# Substitutions in a minibinder against MsrP

The starting design is a 66-residue minibinder whose two helices and connecting loop lie against MsrP, the catalytic subunit of protein-methionine-sulfoxide reductase.

Target sequence: MAEQADRILPGLPVFPRTENPVWPGLRVSGLVEKPTAFSLGDLKALPQTTVVADFRCEEGWVVPRQTWEGPRVAEVLRRVRVLPEARWIEAGAGDFTIALSVEEALQGDALLALRLNGEPLPPEHGGPCRLVVPGKACYTSVKWVDRLWLVADRPNEIGKAIALFRIGRETL

Starting design: SAEEGLIAAFNAFNALERMFLREREKLFGASRRAINRHGRRSNRLLGVAMERFFDALEAYEEARRQ

Folding the sequences together gives this model.
């Protein structure tokens, strides 16, 4: 019962875990030509990519070489036609937000994972849709990701995720 | 205390972030001008709040080392 509060500084708020959320889909907007709300079915209809990456948790958990499947972030960005001045993506779920550069997303294997190890992504690992950025710390991953907001300048919200990670709070 | 300062800075940042997230929801499909205006304002104000948050975190970490 003293689960999250005992793992985090006394007196700091504990973010609730959302084990069974009603996922609203993925809204991609901001500095794009075609703001779009993607349903789960819409994401499944996009080209699917398989990425092998470690599942890293800072509590000392490393589960190597997990297989993630889903559309690449780059594919979604192409579909919404990102504007030239958009240099950053704010990706989030609820109050949790991280940043990913547009250049990094277009060139890399950042993935909107819908499946893990051949099975639909379970809720406890961020199902139905998780942002996974291979080779990055777990705080750059977003469980239940429901928004990508394209912006010109580096978002300040990434600092919050880093700070929470340093004091031991779980990411959403 | 340093812990109280950290909690206060965290709460202030979250309140401001929530406000801008609500404003952003109203900008789905908005003009480029409206999106950029929101971005400039939110980036400036969240930047100040983030700087204060990291200052508070540093103070907290320093207090723990002593």
């Amino acid at each position: 019962m003293a689960e999250q509060a005992d793992r985090i500084l006394p007196g700091l708020p504990v973010f609730p875990r959302t084990e069974n959320p009603v996922w609203p889909g993925l809204r991609v907007s901001g500095l794009v030509e075609k703001p779009t709300a993607f349903s789960l079915g819409d994401l499944k209809a996009l080209p699917q990519t398989t990425v092998v990456a470690d599942f890293r948790c800072e509590e000392g958990w490393v589960v190597p070489r997990q297989t993630w499947e889903g559309p690449r972030v780059a594919e979604v960005l192409r579909r919404v036609r990102v504007l030239p001045e958009a240099r950053w993506i704010e990706a989030g779920a609820g109050d949790f937000t991280i940043a990913l550069s547009v250049e990094e997303a277009l060139q890399g294997d950042a993935l909107l994972a819908l499946r893990l190890n051949g099975e639909p992504l379970p809720p406890e690992h961020g199902g139905p849709c998780r942002l996974v950025v291979p080779g990055k710390a777990c705080y750059t991953s977003v469980k239940w990701v429901d928004r990508l907001w394209l912006v010109a300048d580096r978002p300040n919200e990434i600092g919050k995720a880093i700070a929470l990670f340093r004091i031991g709070r779980e990411t959403l | 205390s340093a812990e109280e300062g950290l909690i206060a800075a965290f709460n202030a940042f979250n309140a401001l972030e929530r406000m801008f997230l609500r404003e952003r929801e109203k900008l789905f499909g908005a003009s480029r001008r409206a999106i950029n205006r929101h971005g400039r304002r939110s980036n400036r104000l969240l930047g100040v709040a983030m700087e204060r948050f990291f200052d508070a975190l540093e103070a907290y970490e320093e207090a723990r080392r002593q």

The binder's first helix pairs R18 with target D95 and R24 with target E90. Its loop lies near target R27 and P35, and its second helix runs past target W149 and N156 to the target helix bearing K160. All structures and binding outcomes here are computational estimates, and none has been measured.

## Design 1: L21Y

Binder L21, in the first helix, rests against target R147. Does L21Y hurt or help binding?

Prediction: It hurts. Tyrosine still meets R147, so the contacts do not explain the loss, though the larger ring may fit less easily. The starting design remains the running best.

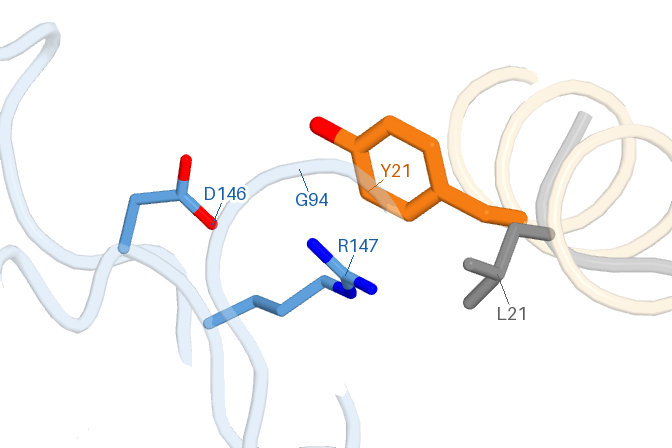
L21Y beside target R147, with the old side chain gray, the new one orange and target residues blue. Throughout, dashed lines are the polar contacts of just the one model drawn; the text goes by what most predictions agree on, which may be fewer bonds.

## Design 2: G39H

Binder G39, in the second helix, makes no lasting contact with the target. What would you expect from G39H?

Prediction: Expect stronger binding, probably. Histidine reaches target W149, V151 and D153, and binder N43 gains a hydrogen bond to the backbone of target N156. The ring likely fills space that glycine leaves empty where a target strand turns into a loop. G39H is carried forward.

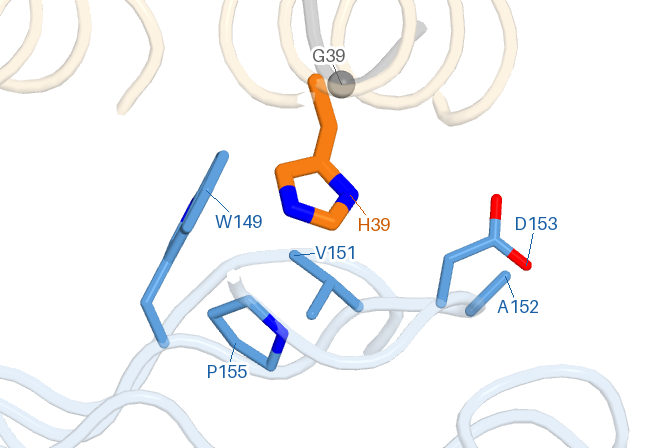
G39H beside target W149, V151 and D153.

## Design 3: N36L

Binder N36, in the second helix, grazes target L31 and A152. Is binding enhanced by N36L?

Prediction: No, essentially unaltered. Leucine settles against L31, but this small hydrophobic contact apparently adds little. The running best keeps N36.

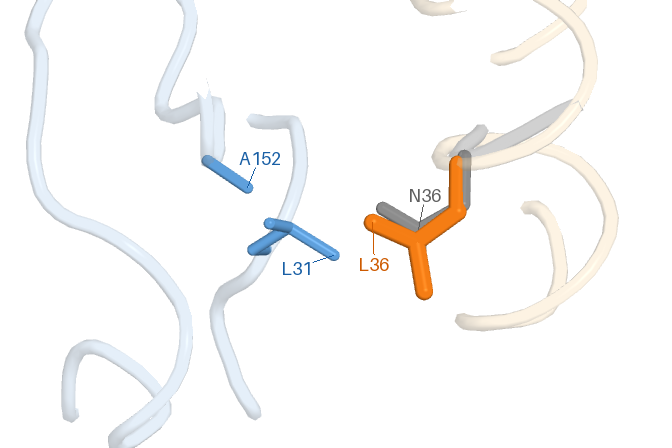
N36L near target L31 and A152.

## Design 4: F10Y

Binder F10, in the first helix, lies against target L12, P13, K160 and L164. Does F10Y hurt or help?

Prediction: Neither. Tyrosine keeps these partners except K160, suggesting that the shared ring does the packing and the hydroxyl offers no net gain. F10 stays.

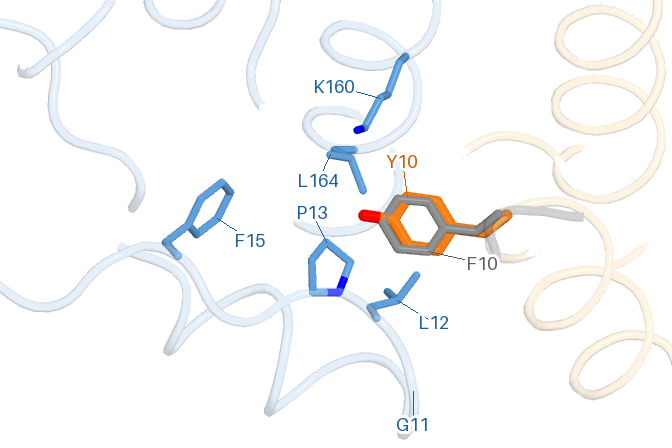
F10Y among target L12, P13, K160 and L164.

## Design 5: E17Q

Binder E17, in the first helix, hydrogen-bonds to target T97 and forms a salt bridge with K160, but also touches the target's like-charged E157. What should E17Q do?

Prediction: Expect roughly unchanged binding. Glutamine keeps the T97 bond and meets target I158 as the binder shifts. Relief from repulsion may offset the lost salt bridge. The substitution is not kept.

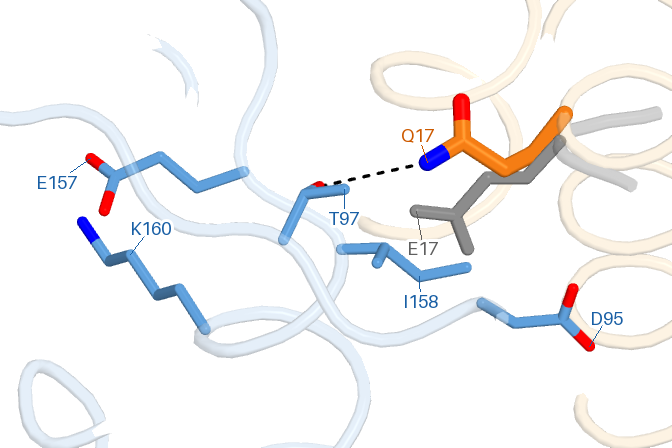
E17Q near target T97, E157, I158 and K160.

## Design 6: F28L

Binder F28, in the loop, covers target R27, S29, P35 and T36. Is binding enhanced by F28L?

Prediction: No, greatly diminished. Leucine only brushes R27 and S29, and the binder shifts on the target. A broad, flat ring probably spans this patch and anchors the loop in a way that a smaller, branched side chain cannot. F28 stays.

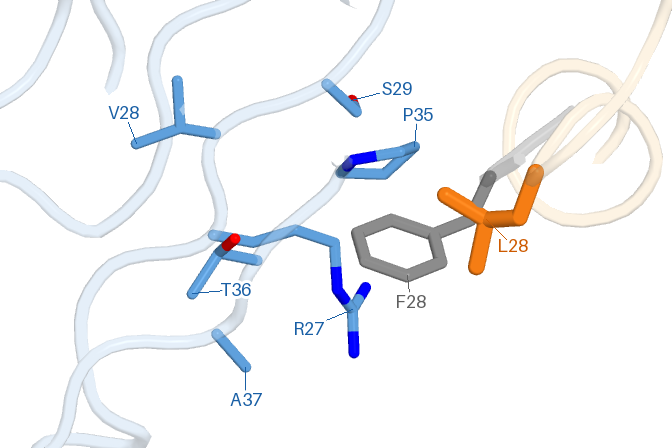
F28L beside target R27, S29, P35 and T36.

## Design 7: N36F+E61A

In the binder's second helix, N36 lightly touches target L31 and A152, while E61 forms a salt bridge with target R166. Does N36F+E61A hurt or help?

Prediction: It hurts. In a shifted pose, phenylalanine contacts target L31, E85 and A152, while alanine loses the salt bridge and only skims target L172. The cost could come from the missing charge pair or from accommodating the ring. Neither substitution is kept.

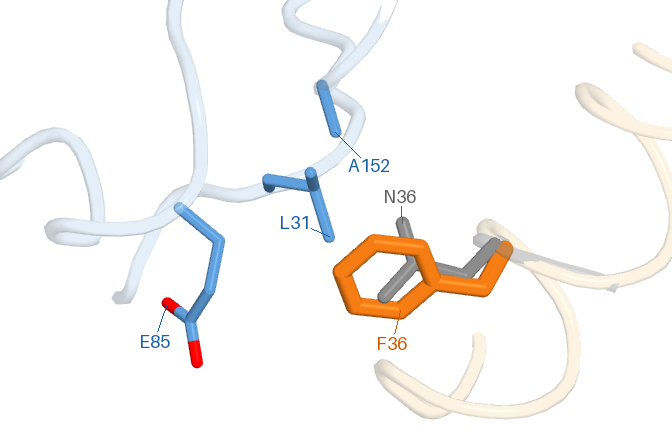
N36F near target L31, E85 and A152.

## Design 8: R24Y+L46V

Binder R24 forms salt bridges with target E90 and E157 and leans on W149. Binder L46, in the second helix, touches target E157. What would you expect from R24Y+L46V?

Prediction: Expect weaker binding, likely. The binder shifts, with tyrosine hydrogen-bonding to target S29 and contacting R147 and W149, and valine meeting target N156. Losing a positive charge beside acidic residues is a plausible cause, though valine may contribute. The pair is dropped.

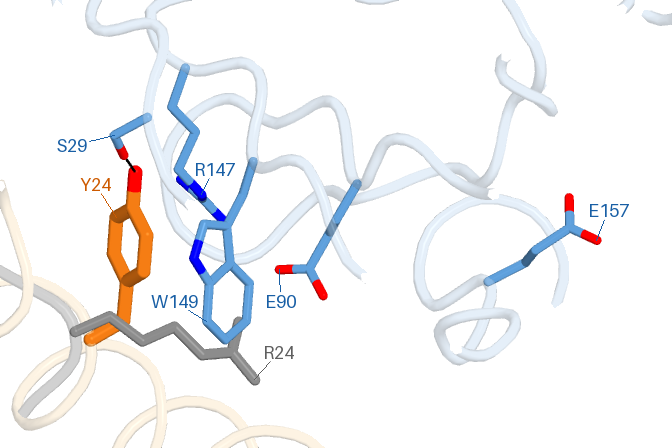
R24Y among target S29, E90, R147, W149 and E157.

## Design 9: N14M+E17H

In the binder's first helix, N14 hydrogen-bonds to target K160, while E17 contacts target T97, K160 and the like-charged E157. Is binding enhanced by N14M+E17H?

Prediction: Yes, enhanced. Methionine lies against target D95 and I162, and histidine touches target I158 and hydrogen-bonds to the D95 backbone. The binder resettles, bringing its L6 and I7 onto target F165 and its F10 onto target I162.

More hydrophobic packing along the target helix, with less charge repulsion, probably explains the gain, though neither substitution can be credited alone. Both join G39H in the running best.

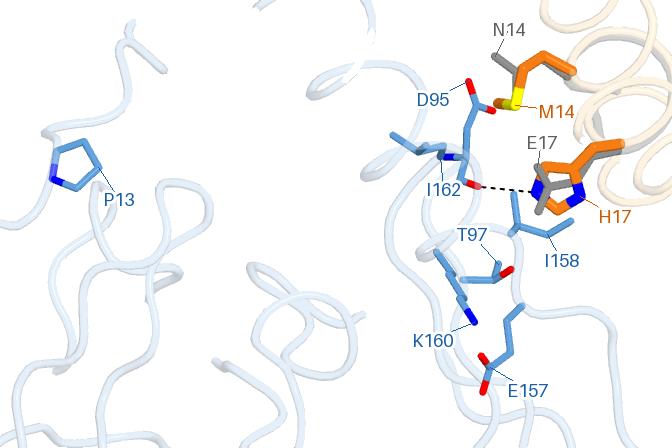
N14M+E17H near target D95, T97, I158, K160 and I162.

## Design 10: F13L

Binder F13, in the first helix, now rests on target I158 and A161. Does F13L hurt or help?

Prediction: It helps. Leucine scarcely reaches those residues, but contacts form elsewhere: binder M14 with target I158, binder H39 with target P155, and binder L46 with target N156. The smaller side chain may let the surrounding interface sit closer. F13L is carried forward.

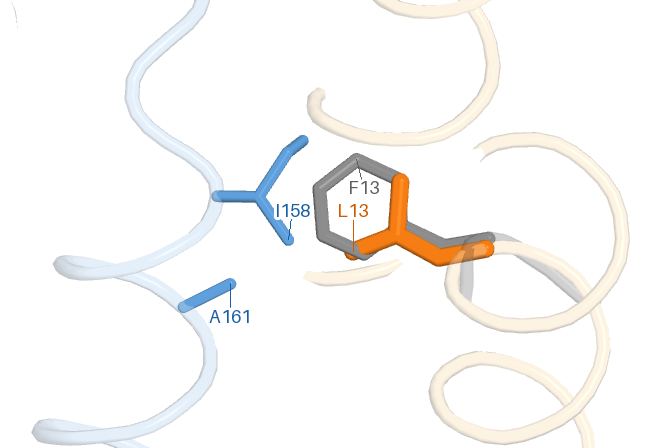
F13L beside target I158 and A161.

## Design 11: L46D

Binder L46 now lies against N156 in a target loop. What would you expect from L46D?

Prediction: Expect roughly unchanged binding. Aspartate only grazes target N156 and I158, and binder M50 and F54 lose touch with target A161 and L164, respectively. The position may be exposed enough to tolerate a charge. L46 stays.

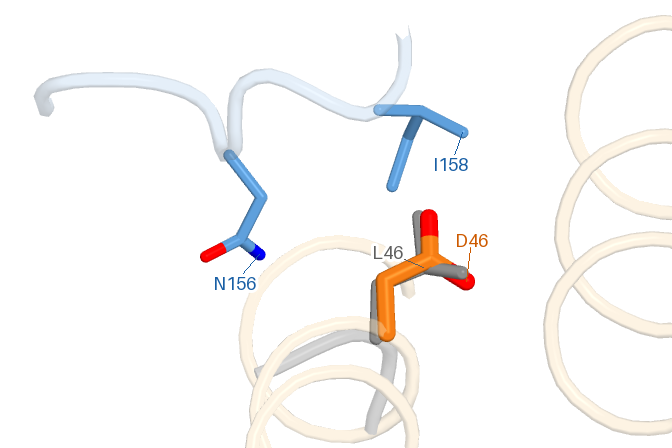
L46D near target N156 and I158.

## Design 12: R64N

Binder R64, near the end of the second helix, hydrogen-bonds to the backbone of target T171 and touches L172. Is binding enhanced by R64N?

Prediction: No, essentially unaltered. The shorter asparagine holds neither contact. Both lie near chain ends, where flexibility may limit their value. The running best keeps R64.

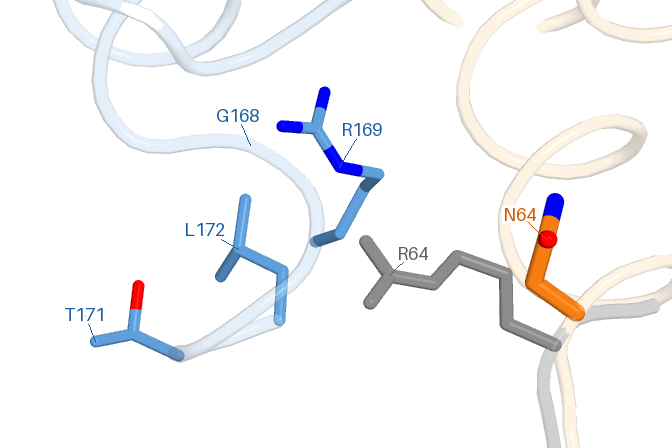
R64N near target T171 and L172.

## Design 13: N43G

Binder N43, in the second helix, touches target P155 and hydrogen-bonds to the target's R154 backbone and to both backbone and side chain of N156. Does N43G hurt or help?

Prediction: Neither. Only the bond from the binder's own backbone to target N156 survives. The side-chain bonds may be worth little more than the bonds to water they replace. N43 stays.

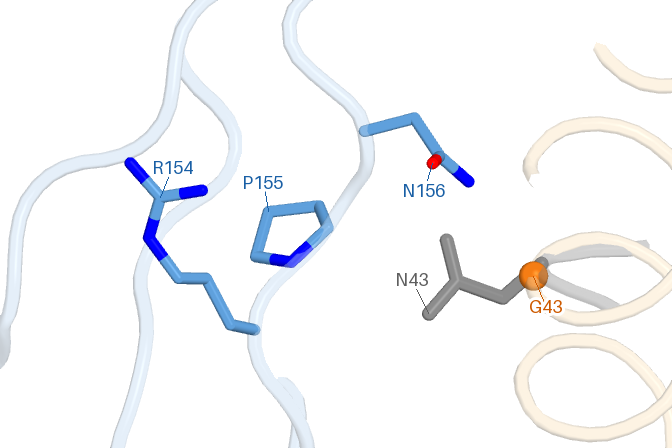
N43G beside target R154, P155 and N156.

## Design 14: L6F+H17Q

In the binder's first helix, L6 touches target F165, while H17 bonds to the backbone of target D95 and contacts T97 and I158. What should L6F+H17Q do?

Prediction: Expect about the same binding. Phenylalanine keeps F165 and adds target G168. Glutamine retains the D95 bond and I158 contact and hydrogen-bonds to T97. Each replacement seems to preserve its predecessor's role, although opposing effects could cancel. Neither is kept.

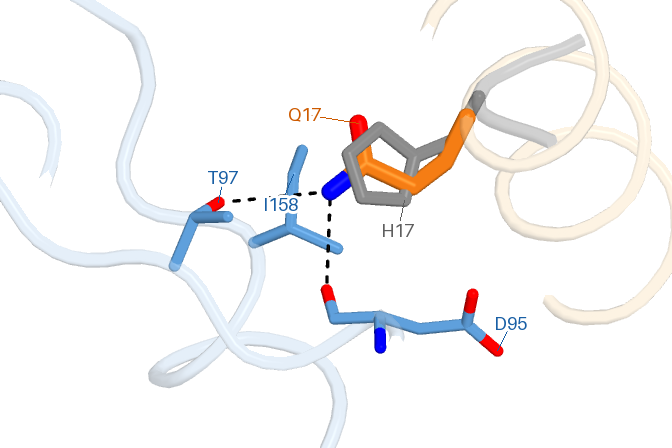
H17Q near target D95, T97 and I158.

## Design 15: M14Y+F53V

Binder M14 sits among target D95, I158 and I162. Binder F53, in the second helix, covers target A161 and F165. Is binding enhanced by M14Y+F53V?

Prediction: No, diminished. Tyrosine hydrogen-bonds to D95 and reaches target F15 but leaves both isoleucines, while valine keeps only F165. Reduced hydrophobic cover of the target helix is the likely cost, and either substitution could be responsible. Both are dropped.

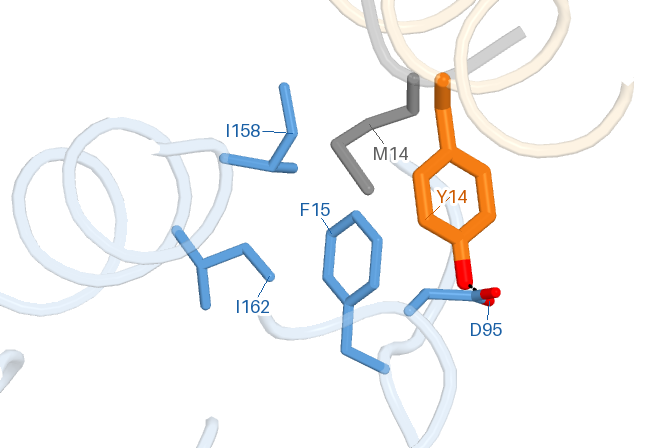
M14Y among target F15, D95, I158 and I162.

## Design 16: E25Q+I35V

Binder E25, in the first helix, just brushes target R27. Binder I35, in the second, nestles against target G30, L31 and W149. Does E25Q+I35V hurt or help?

Prediction: Neither. Glutamine has no lasting target contact, and valine keeps all of isoleucine's partners, so little of value appears to be lost. The running best is unchanged.

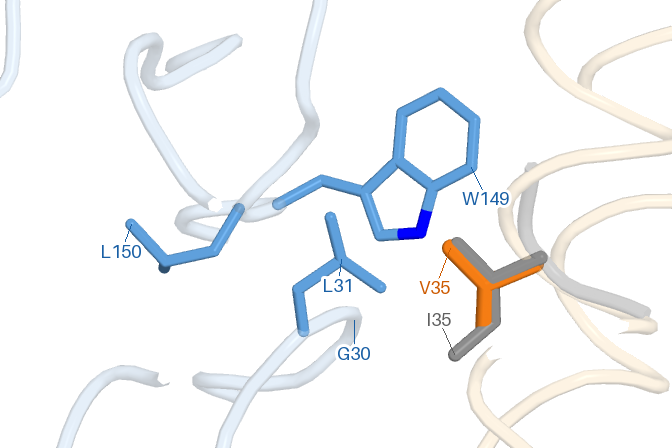
I35V beside target G30, L31 and W149.

## Design 17: N11D

Binder N11, in the first helix, has no consistent partner on the target. What would you expect from N11D?

Prediction: Expect roughly unchanged binding. Aspartate finds no partner either, and its charge probably stays in contact with water. N11 stays.

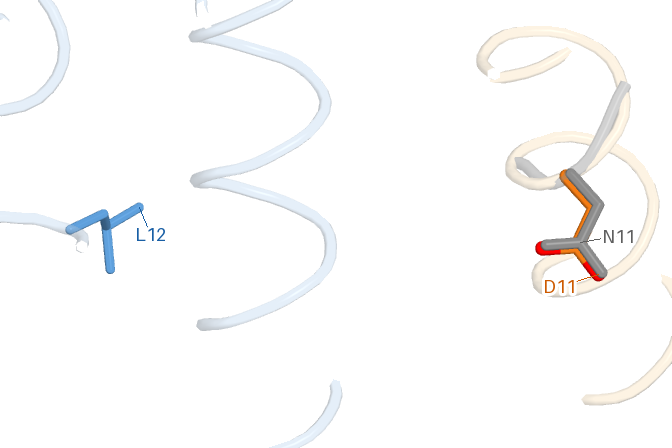
N11D shown with target L12.

## Design 18: I35V

Binder I35 still sits against target G30, L31 and W149. Is binding enhanced by I35V alone?

Prediction: No, essentially unaltered. Valine again holds the same partners, although binder L46 slips off target N156. Either branched hydrophobic side chain seems sufficient for this patch. I35 stays.

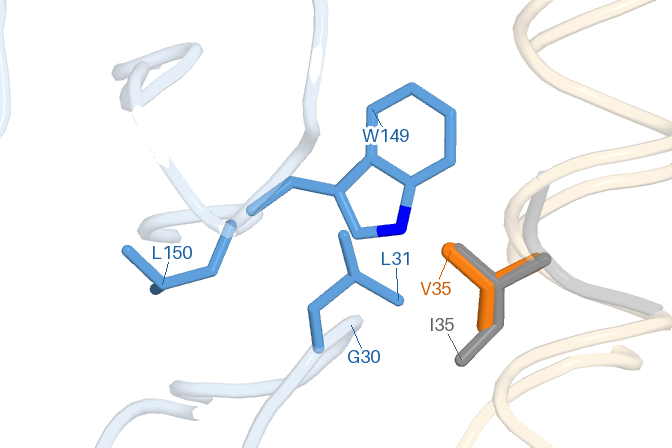
I35V near target G30, L31, W149 and L150.

## What MsrP wants from a binder

The best design overall is design 10, which carries F13L+N14M+E17H+G39H. Its interface is modelled with confidence, and its predicted binding is far better than that of the starting design.

Final sequence: SAEEGLIAAFNALMALHRMFLREREKLFGASRRAINRHHRRSNRLLGVAMERFFDALEAYEEARRQ

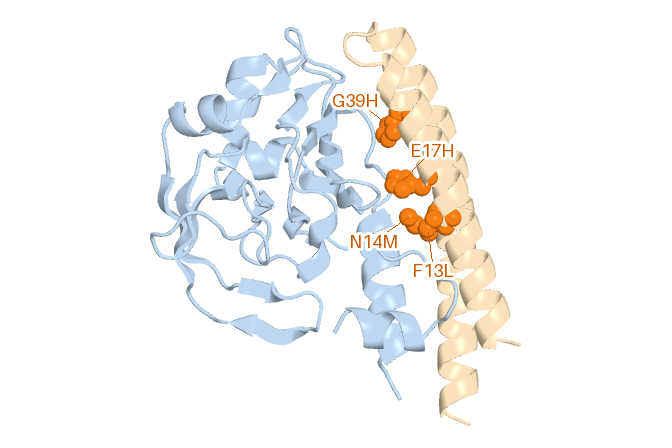
The final complex, with the target pale blue, the binder pale orange and the side chains that differ from the start as orange spheres.

The predictions favor a broad aromatic ring at binder position 28, over target R27, S29, P35 and T36, and histidine in place of glycine at binder position 39, beside target W149 and V151. They also favor hydrophobic cover for the target helix bearing I158, A161, I162 and F165, supplied by binder L6, F10, M14 and F53. At binder position 13, leucine does better than the bulkier phenylalanine. Alongside M14, binder position 17 appears to suit an uncharged hydrogen-bond donor facing the backbone of target D95.

The clearest change to avoid is shrinking binder F28 to leucine, and tyrosine at position 21 is also disfavored. Evidence from paired substitutions, which is less direct, supports keeping binder M14 and F53 and the charges at binder positions 24 and 61. Binder positions 11, 35, 43, 46 and 64 tolerate the single substitutions tried, as does position 36 with leucine, so gaining or losing a contact there need not change predicted binding.